The target was the YtkA-like domain-containing protein from Herpetosiphon.

Target sequence, possibly one domain of the protein: MLLAVSITACGDNQAVQVPAPVEKTVDGVTLKLTSESPLTPNTDQTWVINVSQNGQPVDNADVYLDIDMPSMPMGQNKPLAKGEGNGNYRAQGIYTMGGAWSVSVFAEFAGKEYQANFDFNVPE

Starting nanobody, numbered sequentially along the chain: DVQLQASGGGSVQAGGSLRLSCVASQNVDVLTKVGWYRQVPGSQRERVALIHDDGPDYAGSVEGRFTISRDNAKNSIYLQMNNLKPEDSAVYYCRAMAEDVYWGQGTQVTVSS

Modelled complex:
Amino acid sequence: MLLAVSITACGDNQAVQVPAPVEKTVDGVTLKLTSESPLTPNTDQTWVINVSQNGQPVDNADVYLDIDMPSMPMGQNKPLAKGEGNGNYRAQGIYTMGGAWSVSVFAEFAGKEYQANFDFNVPE
Amino acid sequence: DVQLQASGGGSVQAGGSLRLSCVASQNVDVLTKVGWYRQVPGSQRERVALIHDDGPDYAGSVEGRFTISRDNAKNSIYLQMNNLKPEDSAVYYCRAMAEDVYWGQGTQVTVSS
């Protein structure tokens, strides 16, 4: 009896493997982070950040990410996100290696800065 | 990569003055939206003063008392703080933007009544 261990084709790397959007609400401000690219090291990554306050889109915020690998800090990596209207902001960057990453979203408007942190695992 | 070094914090009595300095590792004239922010423990970081292309912008609570300035020859950003109040006590951070956002380390300001 020949036993072949089924090769689980993790479909996560065969098709568009884009994680689901994540969001948090801080003091009535909702910060939603959407990855538009598969999580892959050393490739261009694009994120869309949506900022809303009590259900209303916030335009004219200063929005940026803080992209950090807690186990291996690499200096400051805080790309600006460019506004696109309807509370949307777009940023680009790179995960330099596989592993656990911390991505914090910052949005500043009306003189205050709001923050939400999200954790991701980037496959090697 | 841009490094920012903030200094000039300290303790003063109410009504006193302090001047904060922030030195950039590269020409400040290539940096945009240079400014000062402050944070007390347990609160969100708030904007104090920011230099736009159209001039400086201040939080209402500090307008008329604080002055932000930039000296490109010295790669420096300053915050002159006059008529300080206990409510101004906080850790102050300088910030600048290019393609990325850069923060300086905090400098503590403590105003006693």
């Amino acid at each position: 009896m020949l036993l072949a261990v089924s090769i689980t084709a993790c479909g996560d790397n065969q098709a568009v493997q884009v994680p689901a959007p994540v969001e948090k609400t801080v003091d009535g401000v909702t910060l939603k982070l959407t990855s538009e690219s598969p999580l892959t090291p050393n490739t261009d990554q694009t994120w869309v950040i949506n900022v809303s306050q009590n259900g209303q889109p916030v335009d004219n915020a200063d929005v940026y990410l803080d992209i950090d690998m807690p186990s291996m800090p690499m200096g400051q990596n805080k790309p600006l996100a460019k506004g696109e209207g309807n509370g949307n902001y777009r940023a680009q960057g790179i995960y330099t290696m596989g592993g656990a990453w911390s991505v914090s979203v910052f949005a500043e408007f009306a003189g205050k800065e709001y923050q939400a942190n999200f954790d991701f695992n980037v496959p090697e | 990569d841009v490094q920012l070094q903030a200094s000039g914090g300290g303790s003063v009595q109410a009504g006193g003055s302090l001047r904060l300095s922030c030195v950039a590792s590269q020409n400040v004239d290539v940096l945009t939206k240079v400014g000062w922010y402050r944070q007390v423990p347990g609160s969100q970081r708030e904007r104090v003063a920011l230099i736009h292309d159209d001039g400086p912008d201040y939080a209402g609570s500090v307008e008329g008392r604080f002055t932000i300035s930039r000296d490109n020859a010295k790669n420096s950003i300053y915050l002159q703080m006059n008529n300080l109040k206990p409510e101004d006590s906080a850790v102050y951070y300088c910030r600048a933007m290019a393609e990325d956002v850069y923060w300086g380390q905090g400098t503590q300001v403590t105003v006693s009544s």

All structures and binding outcomes here were computed, not measured in experiments.

## Variant 1: position 98

Mutating Ala98 to Gly in the binder's CDR3 left the design about as likely to bind as before, by the model. Alanine only grazed the target's Leu80, and glycine did the same, so the methyl group appeared to contribute little. The starting design remained the running best.

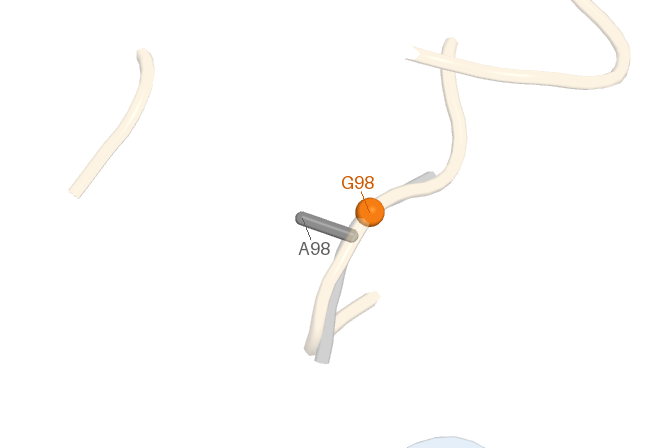
Binder Ala98 to Gly, with the old side chain gray and the new one orange; target residues, blue in close-ups, are too distant to appear here. Here and below, any dashes link polar atoms that lie close in one sampled model; some don't hold up in repeat predictions, and the text doesn't count them.

## Variant 2: positions 95, 98, 101 and 102

Arg95 to Gly, Ala98 to Ser, Val101 to Pro and Tyr102 to Phe, all in CDR3, made predicted binding far less likely and were discarded. The variant could not be placed reliably on the target. Previously, Arg95 had formed a salt bridge with target Glu108, while Val101 had rested against target Tyr64 and Leu80 and shared a backbone hydrogen bond with Lys78. Glycine has no charge and proline no backbone NH, so either could have been damaging, but their effects were not separated.

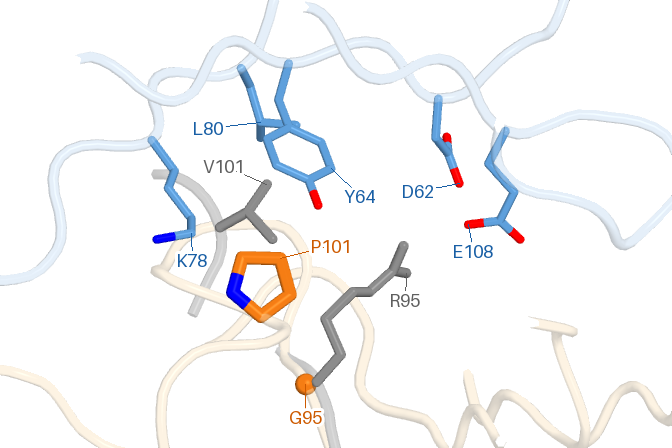
Binder Val101 to Pro and Arg95 to Gly, overlaid on the earlier design's pose, with target Asp62, Tyr64, Lys78, Leu80 and Glu108.

## Variant 3: position 30

With Val30 to Ile in CDR1, the modelled likelihood of binding was essentially unchanged. Neither side chain touched the target consistently, so the extra carbon presumably had nothing there to pack against. Val30 stayed.

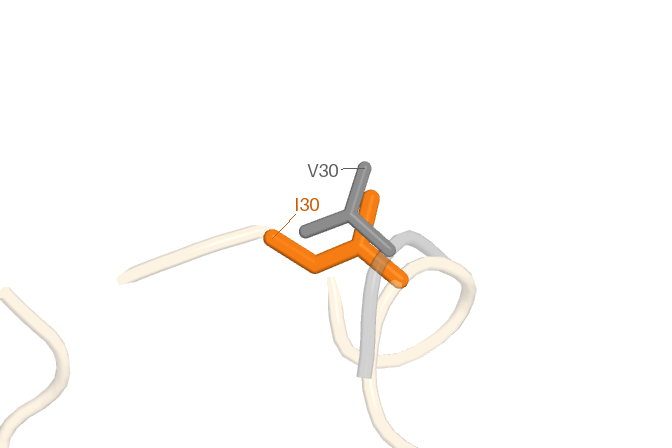
Binder Val30 to Ile, with no target residue near enough to draw.

## Variant 4: positions 33, 98, 101 and 102

This variant combined Lys33 to Arg in CDR1 with Ala98 to His, Val101 to Ile and Tyr102 to His in CDR3. By the model it was far less likely to bind, and it was dropped. Lys33 had formed a salt bridge with target Asp62, and the CDR3 residues had lain along the target loop from Gln76 to Leu80. Larger side chains at 98 and 101 may have disturbed that fit, but without a dependable pose the cause remained open.

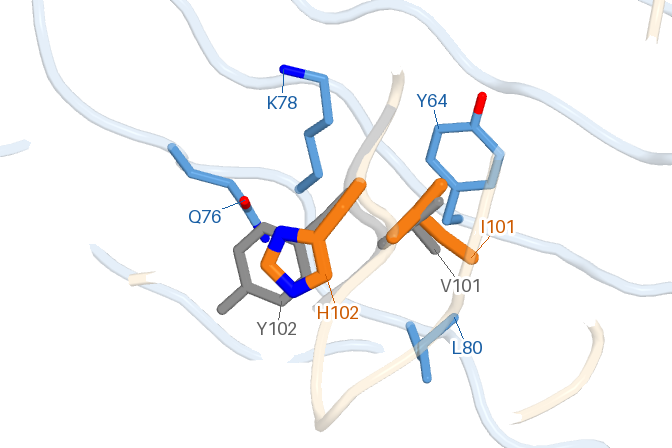
Binder Val101 to Ile and Tyr102 to His, with target Tyr64, Gln76, Lys78 and Leu80.

## Variant 5: positions 33 and 99

Pairing Lys33 to Arg with Glu99 to Asp in CDR3 made no appreciable difference to how likely the model found binding. Arginine preserved the packing and salt bridge with target Asp62, suggesting that either positive side chain suited this acidic site. Asp99 lost the backbone hydrogen bond that Glu99 had made to target Leu80 and merely brushed Pro79 and Leu80, at no evident net cost. Neither mutation was kept.

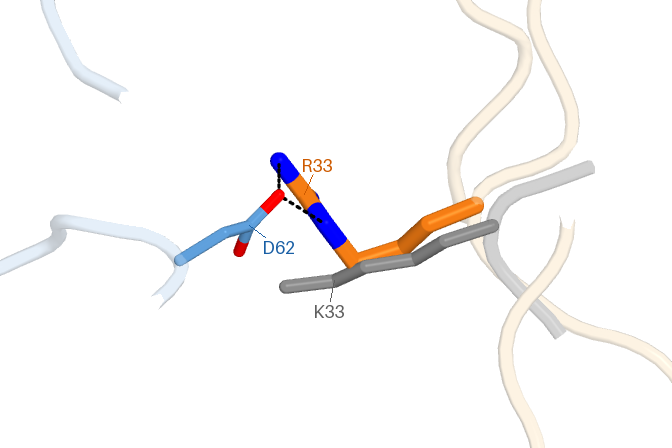
Binder Lys33 to Arg, with target Asp62.

## Variant 6: position 100

Asp100 to Ile in CDR3 gave a design that was less likely to bind, by the model, and was not retained. Aspartate had lain against the target's Lys78, whereas the isoleucine variant had no trustworthy placement. Simply making this position hydrophobic did not appear to help.

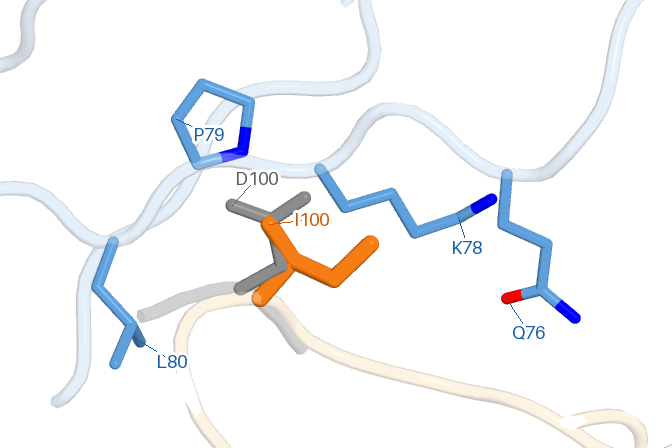
Binder Asp100 to Ile, with target Gln76, Lys78, Pro79 and Leu80.

## Variant 7: position 100

Asp100 to Tyr gave a design that the model found more likely to bind. Tyrosine kept the contact with target Lys78 and extended it to Pro79. A flat aromatic ring can lie against both a proline ring and the hydrocarbon part of a lysine, which plausibly explained the gain. This variant became the running best.

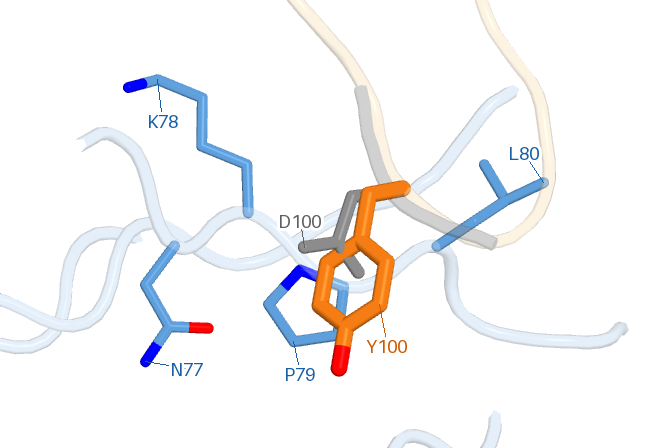
Binder Asp100 to Tyr, with target Asn77, Lys78, Pro79 and Leu80.

## Variant 8: positions 28, 56, 57 and 98

Val28 to Ile in CDR1, Pro56 to Ile and Asp57 to Thr in CDR2, and Ala98 to Gly in CDR3 together raised the predicted likelihood of binding. Positions 28, 56 and 57 had no lasting target contact before or after, and position 98 still only skimmed target Leu80. Elsewhere, however, binder Arg95 gained a salt bridge with target Asp62, perhaps through a small shift in the binder's loops. No single mutation could be credited, and all four were carried forward.

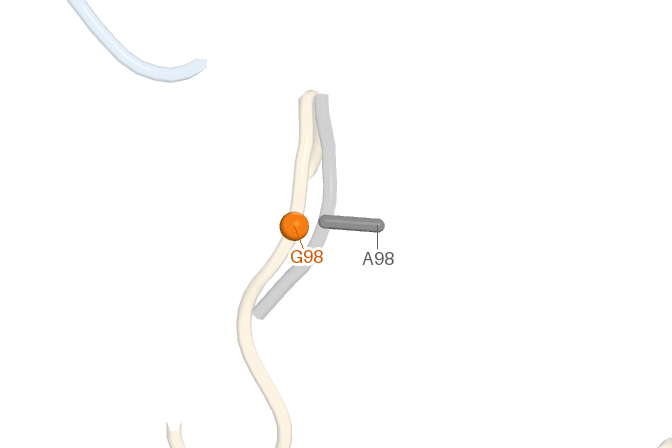
Binder Ala98 to Gly, with no target residue within drawing range.

## Variant 9: positions 34 and 55

After Val34 to Leu in CDR1 and Gly55 to Thr in CDR2, the design was more likely to bind, by the model, and became the running best. The contacts did not explain this, since neither position engaged the target steadily in either form. An effect on the nanobody's own packing or loop shape was possible.

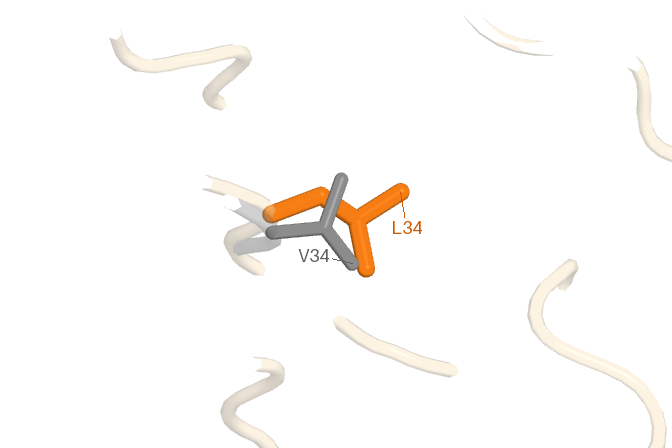
Binder Val34 to Leu, with no target residue close enough to show.

## Variant 10: position 30

Val30 to Ile, applied to the updated running best, left binding about equally likely in the model. This CDR1 position again made no stable contact with the target. Packing between binder Gln44 and target Glu113 disappeared without a noticeable penalty, and the mutation was not adopted.

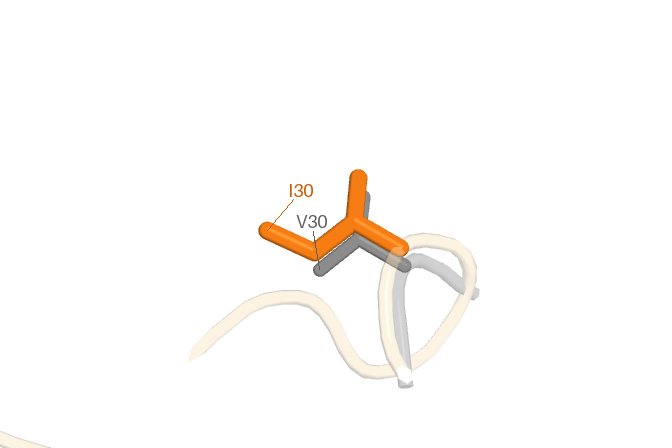
Binder Val30 to Ile, with the target too far away to draw.

## Variant 11: positions 95 and 102

The CDR3 mutations Arg95 to Ile and Tyr102 to Ile made the design far less likely to bind, by the model, and were rejected. Arg95 had formed salt bridges with Asp62 and Glu108 on the target's strands, while Ile95 held no persistent contact. Position 102 touched target Gln76 only lightly either way.

In the binder's framework, Gln44 lost its packing against target Glu113 and Tyr114, and Arg45 its backbone hydrogen bond to Glu113. Binder Val101 gained packing on target Leu80. Removing the positive charge shared by the target's acidic side chains was the likeliest cause of the drop, although that mutation was not tested alone.

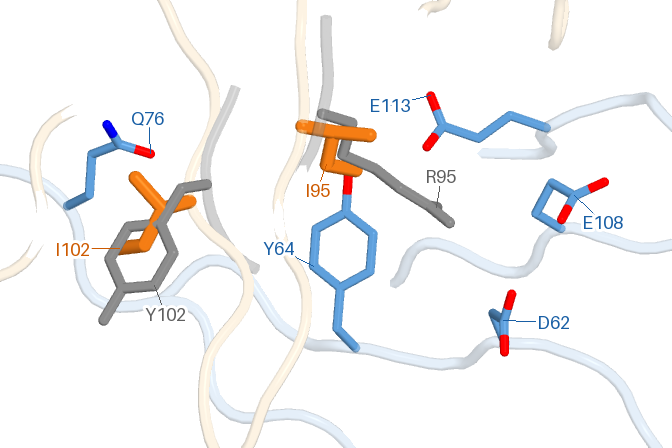
Binder Arg95 to Ile and Tyr102 to Ile, with target Asp62, Tyr64, Gln76, Glu108 and Glu113.

## Variant 12: position 31

With Leu31 to Phe in CDR1, the model judged binding more likely. Neither residue was in regular contact with the target, but binder Tyr102 now packed against target Gln76. The larger ring may have acted indirectly, by influencing how CDR3 sat. Phe31 joined the running best.

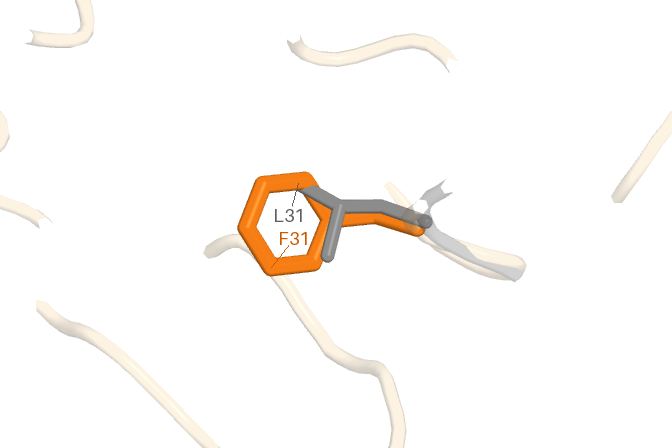
Binder Leu31 to Phe, with no target residue near enough to appear.

## Variant 13: position 100

Returning Tyr100 to Asp made predicted binding far less likely. Where tyrosine had packed against target Lys78 and Pro79, aspartate made only glancing contact with them and with Leu80. It formed no salt bridge with the lysine, suggesting that this site rewarded packing surface more than a complementary charge. Tyr100 was retained.

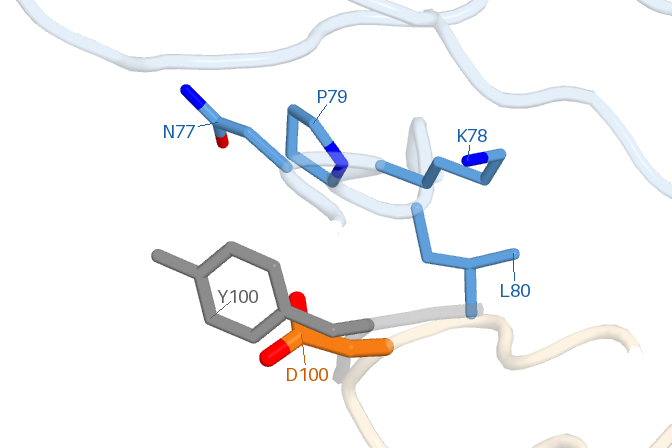
Binder Tyr100 to Asp, with target Asn77, Lys78, Pro79 and Leu80.

## Variant 14: position 100

A variant carrying Tyr100 to Leu was less likely to bind, by the model, and was set aside. Leucine still lay against target Pro79 but no longer against Lys78. The branched side chain apparently could not cover the same stretch of loop as the ring.

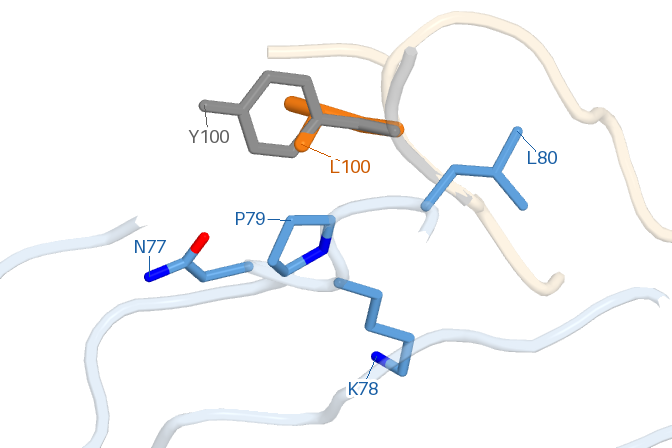
Binder Tyr100 to Leu, with target Asn77, Lys78, Pro79 and Leu80.

## Variant 15: positions 98 and 101

Gly98 to Arg and Val101 to Leu in CDR3 sharply lowered the modelled likelihood of binding, and neither was kept. Arg98, like glycine, scarcely met target Leu80. Leu101 retained the packing on target Tyr64 and the backbone hydrogen bond to Lys78, and added packing on Leu80. These contacts did not account for the loss, though extra bulk at either position might have strained the loop.

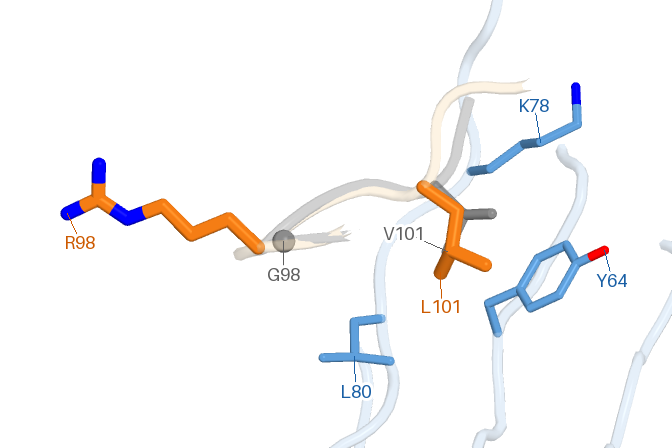
Binder Val101 to Leu and Gly98 to Arg, with target Tyr64, Lys78 and Leu80.

## Variant 16: position 100

Changing Tyr100 to Asn left the design less likely to bind in the model, so the running best stood. Asparagine kept the packing on target Lys78 and gave up Pro79, the reverse of leucine. Covering only part of this target loop seemed insufficient to match tyrosine.

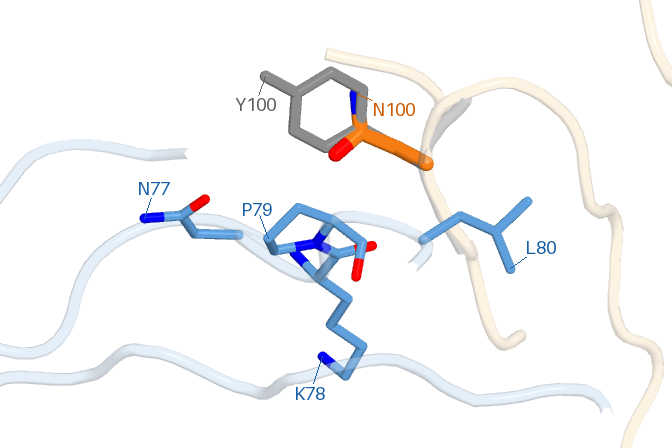
Binder Tyr100 to Asn, with target Asn77, Lys78, Pro79 and Leu80.

## Variant 17: positions 98, 100, 101 and 102

Gly98 to Pro, Tyr100 to Leu, Val101 to Leu and Tyr102 to Phe were introduced together in CDR3. Binding was far less likely, by the model, and the set was discarded. No reliable pose emerged, whereas binder residues 100 to 102 had previously packed against target Tyr64, Gln76, Lys78 and Pro79. Leu100 had been unfavorable alone, and a rigid proline in place of flexible glycine may have added to the loss, but the individual shares were unknown.

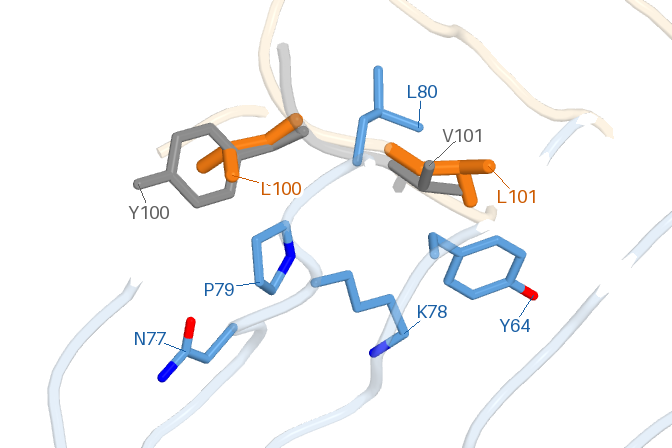
Binder Val101 to Leu and Tyr100 to Leu, with target Tyr64, Asn77, Lys78, Pro79 and Leu80.

## Variant 18: position 99

Glu99 to Thr in CDR3 produced a variant about as likely to bind as the running best, by the model. Threonine kept the hydrogen bond to target Leu80. That bond joined backbone to backbone, which probably explained why the side chain mattered little. Glu99 remained.

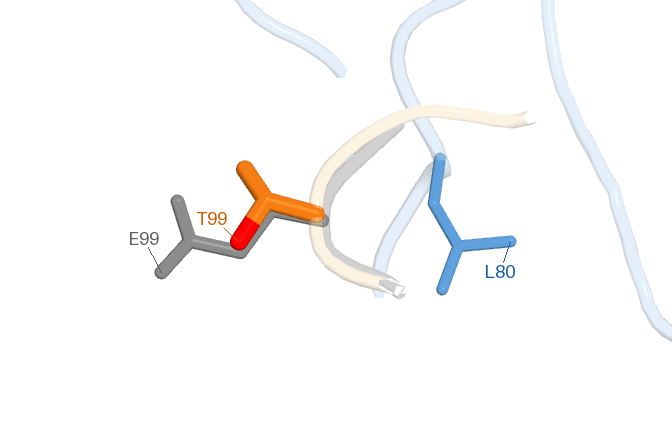
Binder Glu99 to Thr, with target Leu80.

## Variant 19: position 100

For Tyr100 to Ile, the model found binding less likely, and the mutation was not carried forward. Isoleucine packed against target Lys78 and Pro79 as tyrosine had, so the contact partners alone did not explain the difference. The broad, flat ring may have fitted that surface more closely.

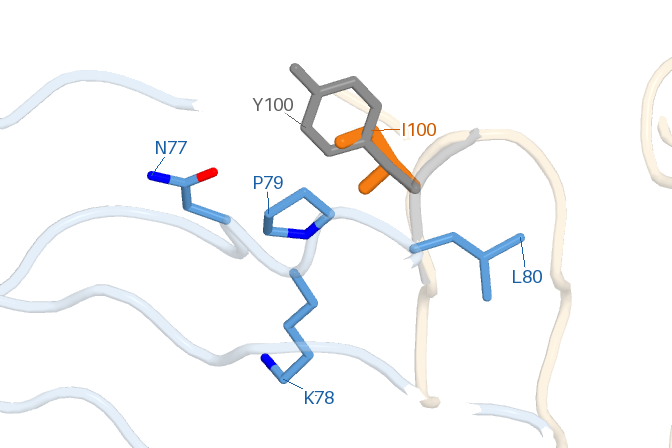
Binder Tyr100 to Ile, with target Asn77, Lys78, Pro79 and Leu80.

## The final design and what the target favored

The overall best was variant 12, which was far more likely to bind than the starting nanobody, by the model, and had a confidently predicted interface. It carried Val28 to Ile, Leu31 to Phe, Val34 to Leu, Gly55 to Thr, Pro56 to Ile, Asp57 to Thr, Ala98 to Gly and Asp100 to Tyr.

Final sequence: DVQLQASGGGSVQAGGSLRLSCVASQNIDVFTKLGWYRQVPGSQRERVALIHDDTITYAGSVEGRFTISRDNAKNSIYLQMNNLKPEDSAVYYCRAMGEYVYWGQGTQVTVSS

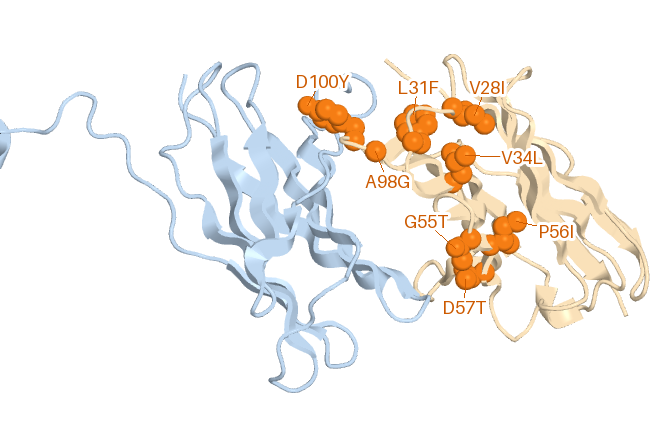
The whole final complex, with the target pale blue, the binder pale orange and side chains that differ from the start as orange spheres.

The predictions favored positive side chains facing the target's acidic strands. Binder Lys33 paired with target Asp62, Arg47 with Glu108, Arg45 with Glu113, and Arg95 with both Asp62 and Glu108; arginine also appeared acceptable at 33. The binder's framework added hydrogen bonds from Tyr37 to target Glu108, Gln44 to Asp27, and Trp103 to Tyr64 and Gln76. Framework residues were never mutated, so their importance was inferred from contacts alone.

Along the target loop from Gln76 to Leu80, the predictions favored a CDR3 that combined backbone hydrogen bonds, from positions 99 and 101, with close packing. Tyrosine at 100, against target Lys78 and Pro79, outperformed aspartate, asparagine, leucine and isoleucine. Binder Met97, Val101 and Tyr102 supplied further packing, a small residue suited 98, and 99 tolerated other side chains. Phe31 and the grouped mutations involving CDR1 and CDR2 also helped, apparently indirectly.

By the same predictions, the changes to avoid were replacing Tyr100 with a small polar or aliphatic residue, and combinations that removed Arg95 or altered Val101 while placing something larger than alanine at 98.